# Mutating a minibinder against a sigma-70 region 2 domain protein

The target was the RNA polymerase sigma-70 region 2 domain-containing protein from Schleiferilactobacillus shenzhenensis.

Target sequence: MSIMAPGELWAAGFAAAQEEEKLINGAVKRAGRSFGVFAREDLVQEAMLIFAECYVAEQPVTEQEWAAFRPRVYQKIRWVLGDLRRRENWWQERQASEILAADGAPAAPELTDLCLLLRGASHDVREKAIVEEHWLRDVPLQTVADHLGLSIRTMRNARNKLRRRLLSDDKRPLS

Starting binder sequence: DLKKEVKKLEKLVAKEAPDSKELQELMKEIVKFVDNIKDDDKKGKKTAELMFKWFKKQLRKYLRKKKQ

Predicted starting complex, target first:
Amino acid sequence: MSIMAPGELWAAGFAAAQEEEKLINGAVKRAGRSFGVFAREDLVQEAMLIFAECYVAEQPVTEQEWAAFRPRVYQKIRWVLGDLRRRENWWQERQASEILAADGAPAAPELTDLCLLLRGASHDVREKAIVEEHWLRDVPLQTVADHLGLSIRTMRNARNKLRRRLLSDDKRPLS
Amino acid sequence: DLKKEVKKLEKLVAKEAPDSKELQELMKEIVKFVDNIKDDDKKGKKTAELMFKWFKKQLRKYLRKKKQ
């Protein structure tokens, strides 16, 4: 995809995304309940990026153009976020065996950046179960807790710590 | 601090993507946008954060293409 559009246009797109909060929140809600590692705030940010990309491509100006644009960008956000969720499920079936076969050398990020991040962050059996069952397979956390013989409170605490660790790593671009 | 993050990103682009005129021009425009943000402009600061996140994704895509 070309990024030849001027930075002013991108800034306008991100500003417009902030004005369309109801549309973005609605699309995130319709895309699904849970996307594993990502908090709702992170999904909203991803939706704003998608919004801005569509805005730069279509550049709605008139009220009529905006009326046509909003349903299209709403559906695009739903579709892209839904695809992200499907790729996480696919990770459990395919990338788990490919990643486990690797020696831990982080040399191939193009297909499994999210999977590699999740694998690298999980430190113990609780966190591995959160990644493998709760996030990648959409198993309710209570069910995962029952599977391990642990309380839901214990699993929620582990999930929160794992999320915080992943968000800290997300602050280091390209590292 | 936005200005600190912009400087880090500017150096990274110059090092990793010196031959991408598109990324270099976009980086310059992002620097200009950040320089014009007033201290009390919360919407402008949020816009800059989104632009950083988006730009980092573009740089990562470029680097993956270059390795292929």

All structures and changes in binding described here were computed by a model, and none was measured.

## Round 1: Glu29→Pro

The modeled complex suggested that Glu29→Pro greatly loosened binding relative to the starting design. In the binder's second helix, Glu29 had rested against target Pro6 and Gly7 and hydrogen-bonded to the Gly7 backbone. With proline, the binder could not be placed reliably. Proline lacks a backbone amide hydrogen and probably disrupted the helix.

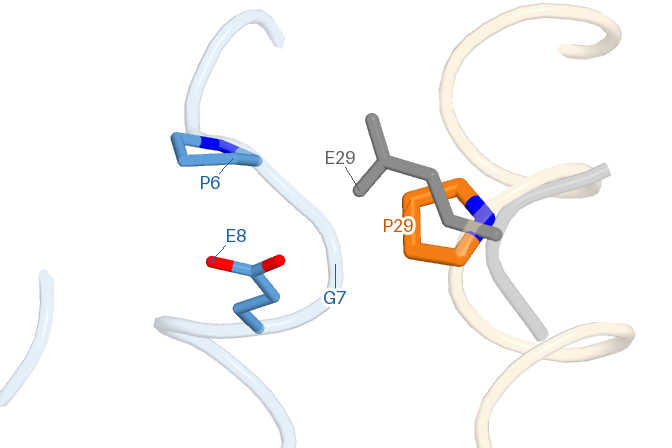
Glu29→Pro overlaid on the earlier pose near target Pro6, Gly7 and Glu8, with the old side chain gray, the new one orange and target residues blue. The close-ups each come from a single predicted structure, whose polar contacts are dashed; the text counts only contacts that most of the models share.

## Round 2: Phe33→Leu

With Phe33→Leu, the binder was predicted to hold the target less strongly. Leucine, in the second helix, still touched target Ala11, but the pose shifted. Binder Met51 reached target Gly7, while binder Glu29 lost its hydrogen bond and approached the like-charged target Glu8. Contacts with target Met4 and Pro6 also disappeared. The larger, flat ring may have seated this helix better.

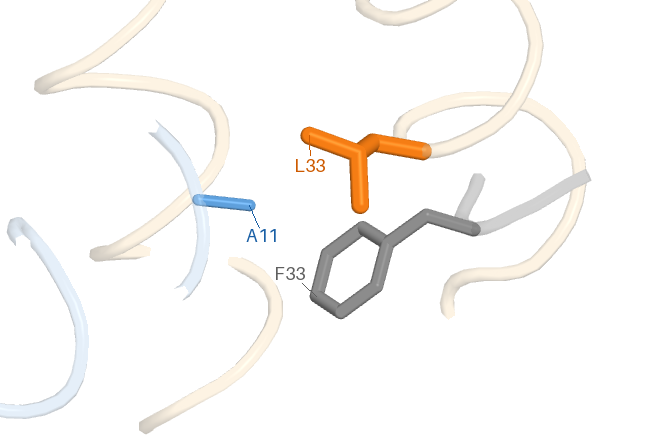
Phe33→Leu beside target Ala11.

## Round 3: Met51→Leu/Trp54→Gly

For the Met51→Leu/Trp54→Gly variant, predicted affinity fell steeply, and no dependable complex emerged. Both positions lay in the binder's third helix, where Met51 had contacted target Ala11 and Phe14, and Trp54 had met target Trp10 and Phe14. Glycine removed a large aromatic surface and favors helices poorly, although its effect could not be separated from that of leucine.

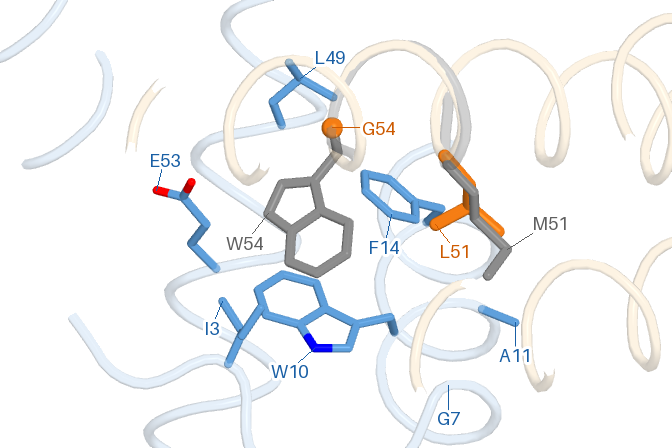
Met51→Leu/Trp54→Gly overlaid on the earlier pose, with target Trp10, Ala11 and Phe14 among the residues drawn.

## Round 4: Leu12→Ile/Glu29→Arg

Judged by the prediction, Leu12→Ile/Glu29→Arg was a large loss for binding, leaving the binder's position uncertain. Leu12, in the first helix, had made no steady target contact, whereas Glu29 had lain against target Pro6 and Gly7. Arginine might have been expected to suit nearby target Glu8, but any such benefit did not rescue the pair. Either mutation could have been responsible.

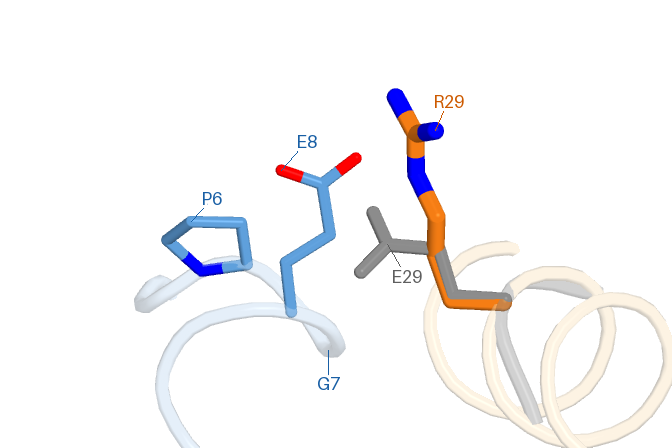
Glu29→Arg overlaid on the earlier pose near target Pro6, Gly7 and Glu8.

## Round 5: Lys53→Leu

By the model's reckoning, the Lys53→Leu variant was a stronger binder than the starting design, and it became the running best. In the third helix, lysine had hydrogen-bonded to target Gln45 and touched target Leu49. Leucine gave up that bond and nestled against Gln45 instead. Binder Met51 also reached target Gly7, while some packing by binder Glu29 and Lys43 was lost. A compact, uncharged side chain plausibly cost less to shield from water here.

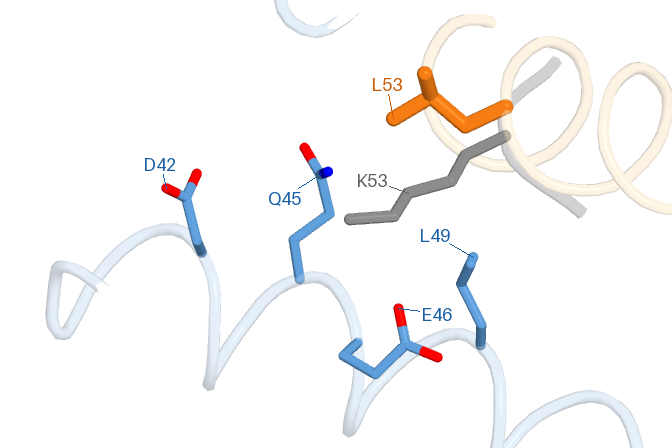
Lys53→Leu beside target Asp42, Gln45, Glu46 and Leu49.

## Round 6: Lys56→Glu/Lys65→Arg

The modeled complex indicated that Lys56→Glu/Lys65→Arg loosened binding compared with the running best. Neither third-helix position touched the target steadily before or after mutation. The pose nevertheless moved, and binder Met51 lost target Gly7. The contacts offered no clear explanation and singled out neither mutation.

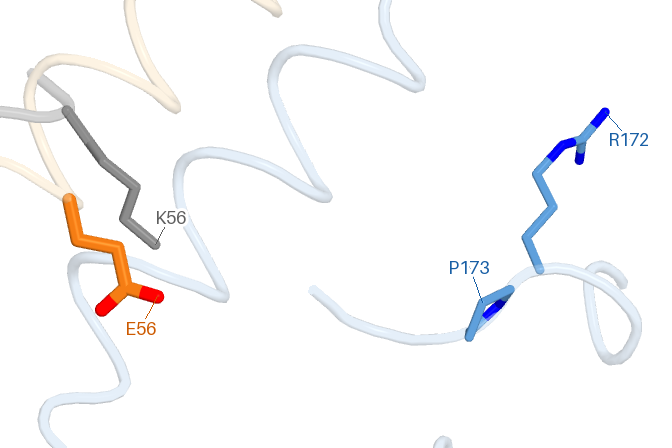
Lys56→Glu with target Arg172 and Pro173.

## Round 7: Leu50→Ile/Trp54→Phe

Once given Leu50→Ile/Trp54→Phe, the binder was expected to bind far less strongly, and its pose became unreliable. Leu50 had fitted against target Phe14, Met48 and Leu49, next to the contact between binder Trp54 and target Trp10 and Phe14. Both replacements stayed hydrophobic, but isoleucine branches closer to the backbone and phenylalanine is smaller than tryptophan. One or both shapes apparently suited this patch poorly.

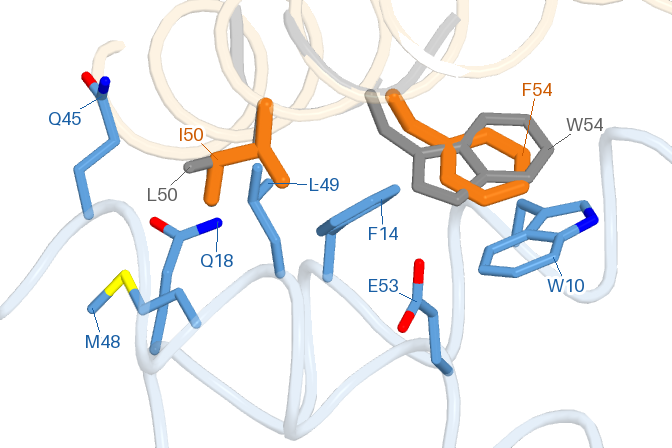
Leu50→Ile/Trp54→Phe overlaid on the earlier pose near target Trp10, Phe14, Met48 and Leu49.

## Round 8: Glu5→Gln

For the Glu5→Gln variant, computed affinity fell below that of the running best. This first-helix position had no lasting target contact with either side chain. In the altered pose, binder Thr47 gained target Phe14 and binder Met51 lost target Gly7. Why removing a charge away from the interface should matter remained unclear.

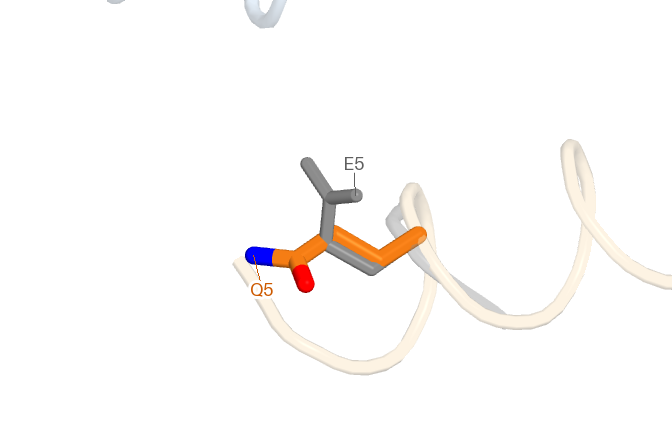
Glu5→Gln, with the old binder overlaid on the new pose and no target residue close enough to draw.

## Round 9: Lys46→Arg

On the computed evidence, Lys46→Arg made essentially no difference to binding, and the running best kept its lysine. Both side chains reached from the third helix to lie against target Gln18, although the pose shifted. Each is long and positively charged, which probably let them serve equally well.

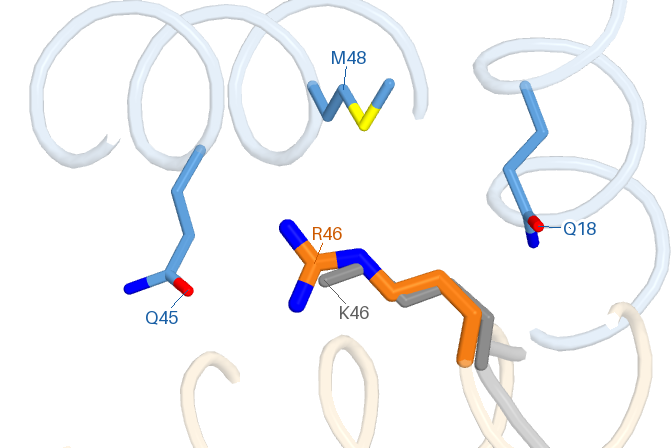
Lys46→Arg beside target Gln18, Gln45 and Met48.

## Round 10: Trp54→Leu

The model rated the Trp54→Leu variant a much weaker binder than the running best and could not settle on a bound arrangement. Here position 54 changed alone, so the loss could be assigned to it. Leucine probably could not replace the broad indole ring against target Trp10 and Phe14, a reading consistent with the earlier glycine and phenylalanine variants.

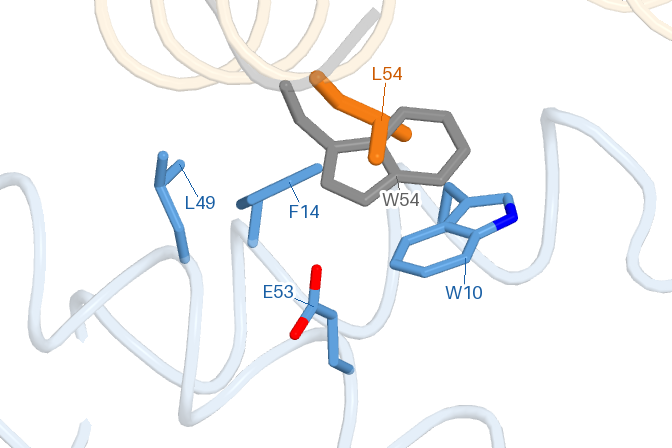
Trp54→Leu overlaid on the earlier pose near target Trp10, Phe14, Leu49 and Glu53.

## Round 11: Lys43→Glu/Lys61→Glu

Modeling suggested that Lys43→Glu/Lys61→Glu sharply loosened binding, with no trustworthy pose remaining. Early in the third helix, Lys43 had formed a salt bridge with target Glu19 and a backbone hydrogen bond to target Gln18. Lys61 had lacked a steady partner. Turning the attraction to Glu19 into repulsion was a likely cause, but neither charge reversal was tested alone.

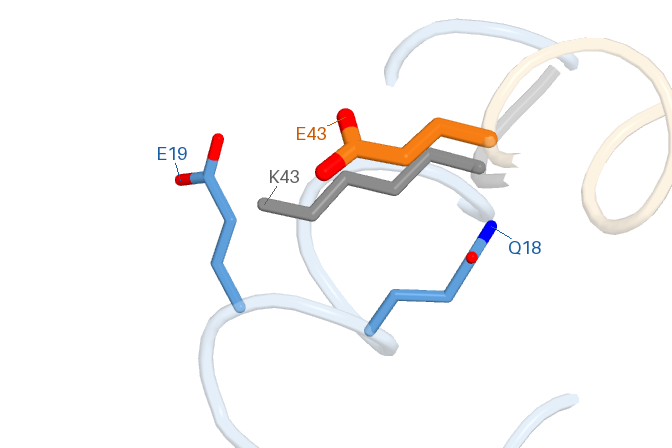
Lys43→Glu beside target Gln18 and Glu19.

## Round 12: Gln58→Asn

Carrying Gln58→Asn, the binder was predicted to bind less strongly. Glutamine, in the third helix, had only grazed target Glu53. Asparagine, one methylene shorter, made no steady contact, and the pose moved. So faint a contact explained little, though asparagine's lower preference for helices may have contributed.

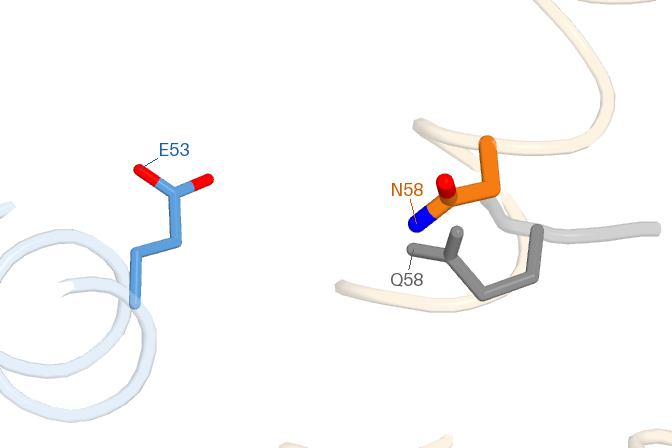
Gln58→Asn near target Glu53.

## Round 13: Leu50→Met/Lys57→Arg

For the Leu50→Met/Lys57→Arg variant, predicted affinity rose, and both mutations joined Leu53 in the running best. Methionine kept leucine's contacts with target Phe14, Met48 and Leu49 and added target Gln45. Arginine preserved lysine's salt bridge to target Glu46 and its contact with Leu49. As the pose adjusted, binder Lys46 also met target Met48. A flexible, unbranched side chain at position 50 may have filled the patch better, but the gain could be credited only to the pair.

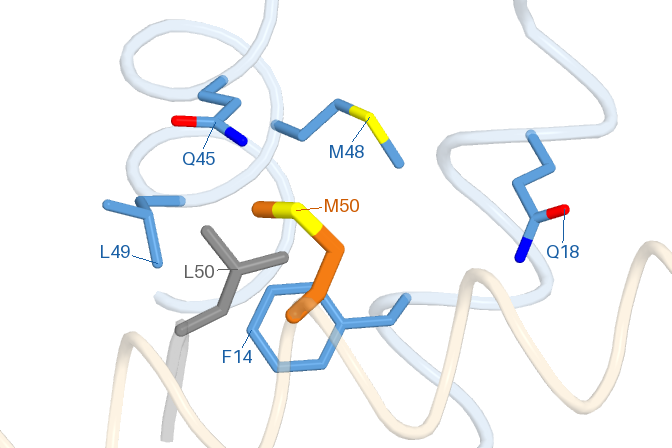
Leu50→Met among target Phe14, Gln18, Gln45, Met48 and Leu49.

## Round 14: Lys46→Pro

As modeled, Lys46→Pro was a severe loss for binding, and the complex was no longer well defined. Lysine had lain against target Gln18 and Met48. Unlike the tolerated arginine, proline offered little reach and probably distorted the third helix, which carried most of the interface.

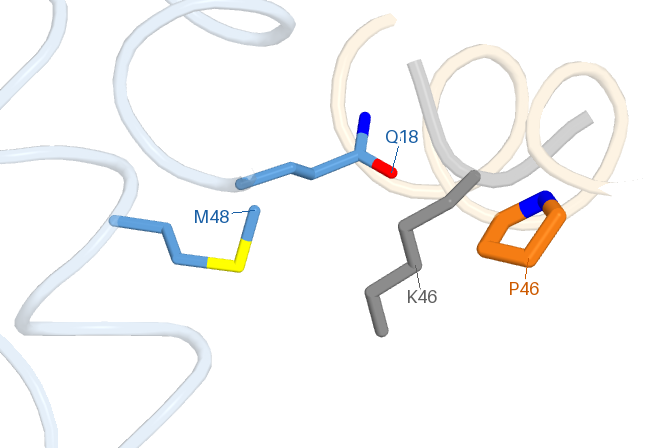
Lys46→Pro overlaid on the earlier pose near target Gln18 and Met48.

## Round 15: Glu29→Tyr

By the model's estimate, the Glu29→Tyr variant was a stronger binder than the running best, which it replaced. Tyrosine gave up glutamate's hydrogen bond to the target Gly7 backbone but spread across target Gly7, Glu8 and Ala11. Elsewhere, binder Arg60 gained target Ala96 and binder Met51 lost Gly7. Glycine and alanine leave a helix surface open, and a flat ring plausibly covered it well while removing a negative charge near Glu8. The earlier proline and arginine had offered no such ring.

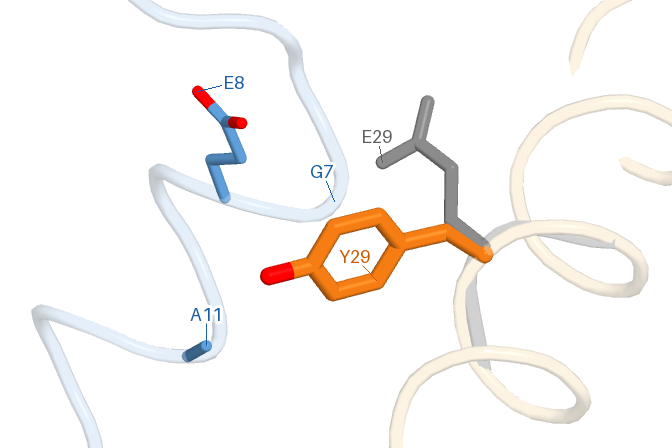
Glu29→Tyr beside target Gly7, Glu8 and Ala11, with the old binder overlaid on the new pose.

## Round 16: Leu53→Phe

The modeled complex suggested that Leu53→Phe loosened binding. By this stage leucine touched both Gln45 and Leu49 of the target, and phenylalanine did the same, while binder Arg60 lost target Ser97. The contacts gave little explanation, but the rigid ring may have fitted less comfortably than leucine.

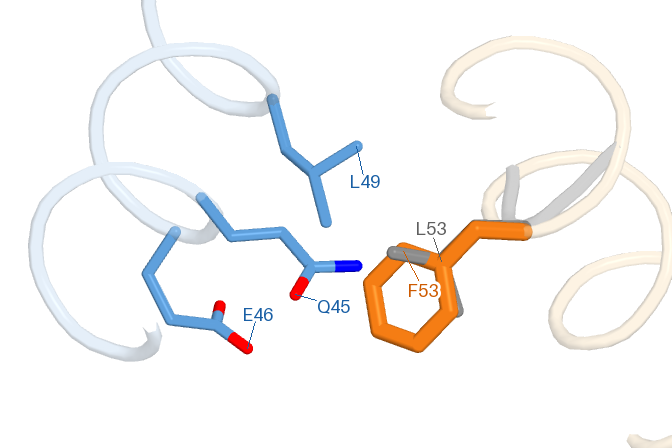
Leu53→Phe beside target Gln45, Glu46 and Leu49, with the old binder overlaid on the new pose.

## Round 17: Phe33→Asn

With Phe33→Asn, the binder was expected to hold the target less strongly. The small polar side chain lost phenylalanine's contact with target Ala11. In the shifted pose, binder Met51 regained target Gly7 and binder Arg60 lost target Ser97. Together with the leucine result, this suggested that position 33 benefited from a large aromatic surface.

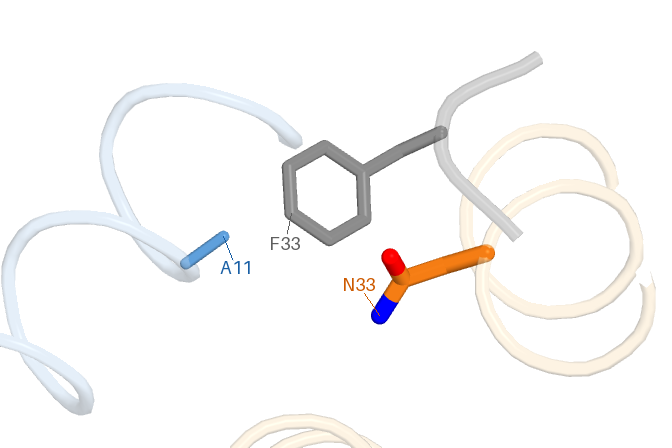
Phe33→Asn near target Ala11.

## Round 18: Met51→Ile

For the Met51→Ile variant, predicted affinity dropped far below that of the running best, and no convincing placement was found. Methionine had lain against target Ala11 and Phe14. Isoleucine is similarly hydrophobic but shorter and branched, so reach and flexibility probably mattered. The earlier leucine variant agreed with this, although it had also lacked Trp54.

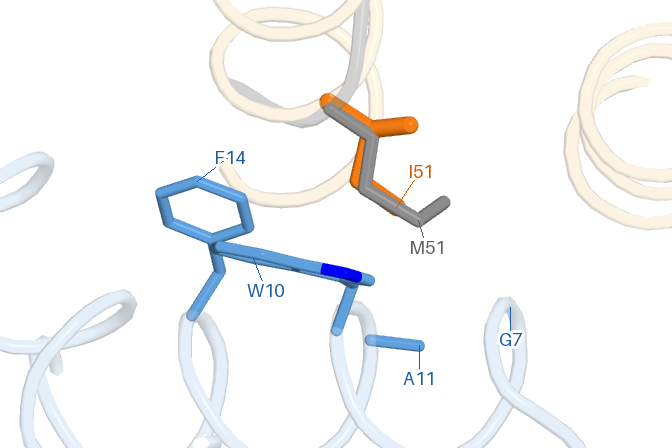
Met51→Ile overlaid on the earlier pose near target Gly7, Trp10, Ala11 and Phe14.

## The design with Glu29→Tyr/Leu50→Met/Lys53→Leu/Lys57→Arg

The best design overall came from round 15 and also carried the mutations of rounds 5 and 13. It was predicted to bind far better than the starting design, with a confidently modeled interface.

Final binder sequence: DLKKEVKKLEKLVAKEAPDSKELQELMKYIVKFVDNIKDDDKKGKKTAEMMFLWFKRQLRKYLRKKKQ

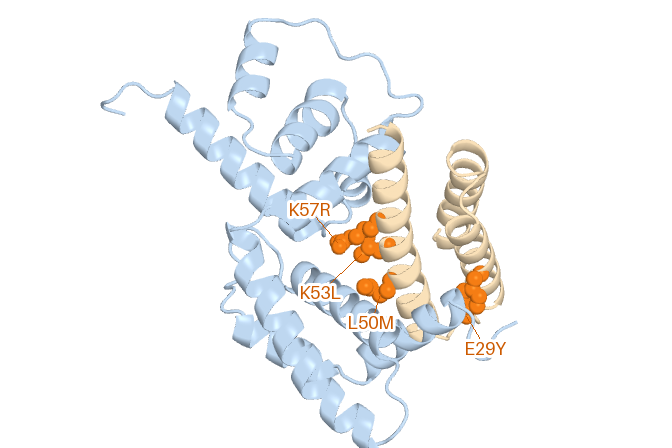
The whole final complex, with the target pale blue, the binder pale orange and side chains that differ from the start shown as orange spheres.

## What the predictions favored against this target

The predictions favored a well-fitted hydrophobic center on the binder's third helix. The broad ring of Trp54 against target Trp10 and Phe14, and the flexible chain of Met51 against target Ala11 and Phe14, had the clearest support. Beside them, binder Met50, introduced together with Arg57, covered target Phe14, Gln45, Met48 and Leu49. At binder position 53, leucine outperformed both lysine and phenylalanine. On the second helix, aromatic Tyr29 and Phe33 were preferred over the target surface formed by Gly7, Glu8 and Ala11.

Around this center, positive binder side chains met acidic target residues: Lys43 with Glu19, Arg57 with Glu46 and, in the final model, Lys61 with Glu93. Binder Thr47 hydrogen-bonded to target Gln18, where lysine or arginine at binder position 46 served equally. Binder Leu59 and Arg60 extended the interface to target Leu100, although those positions and Thr47 were never varied.

The predictions argued against proline in the contacting helices, smaller residues at binder positions 33 and 54, branching at 51, and reversing the charges at 43 and 61 together. Even mutations with little or no target contact weakened predicted binding, so such positions could not be assumed free to change.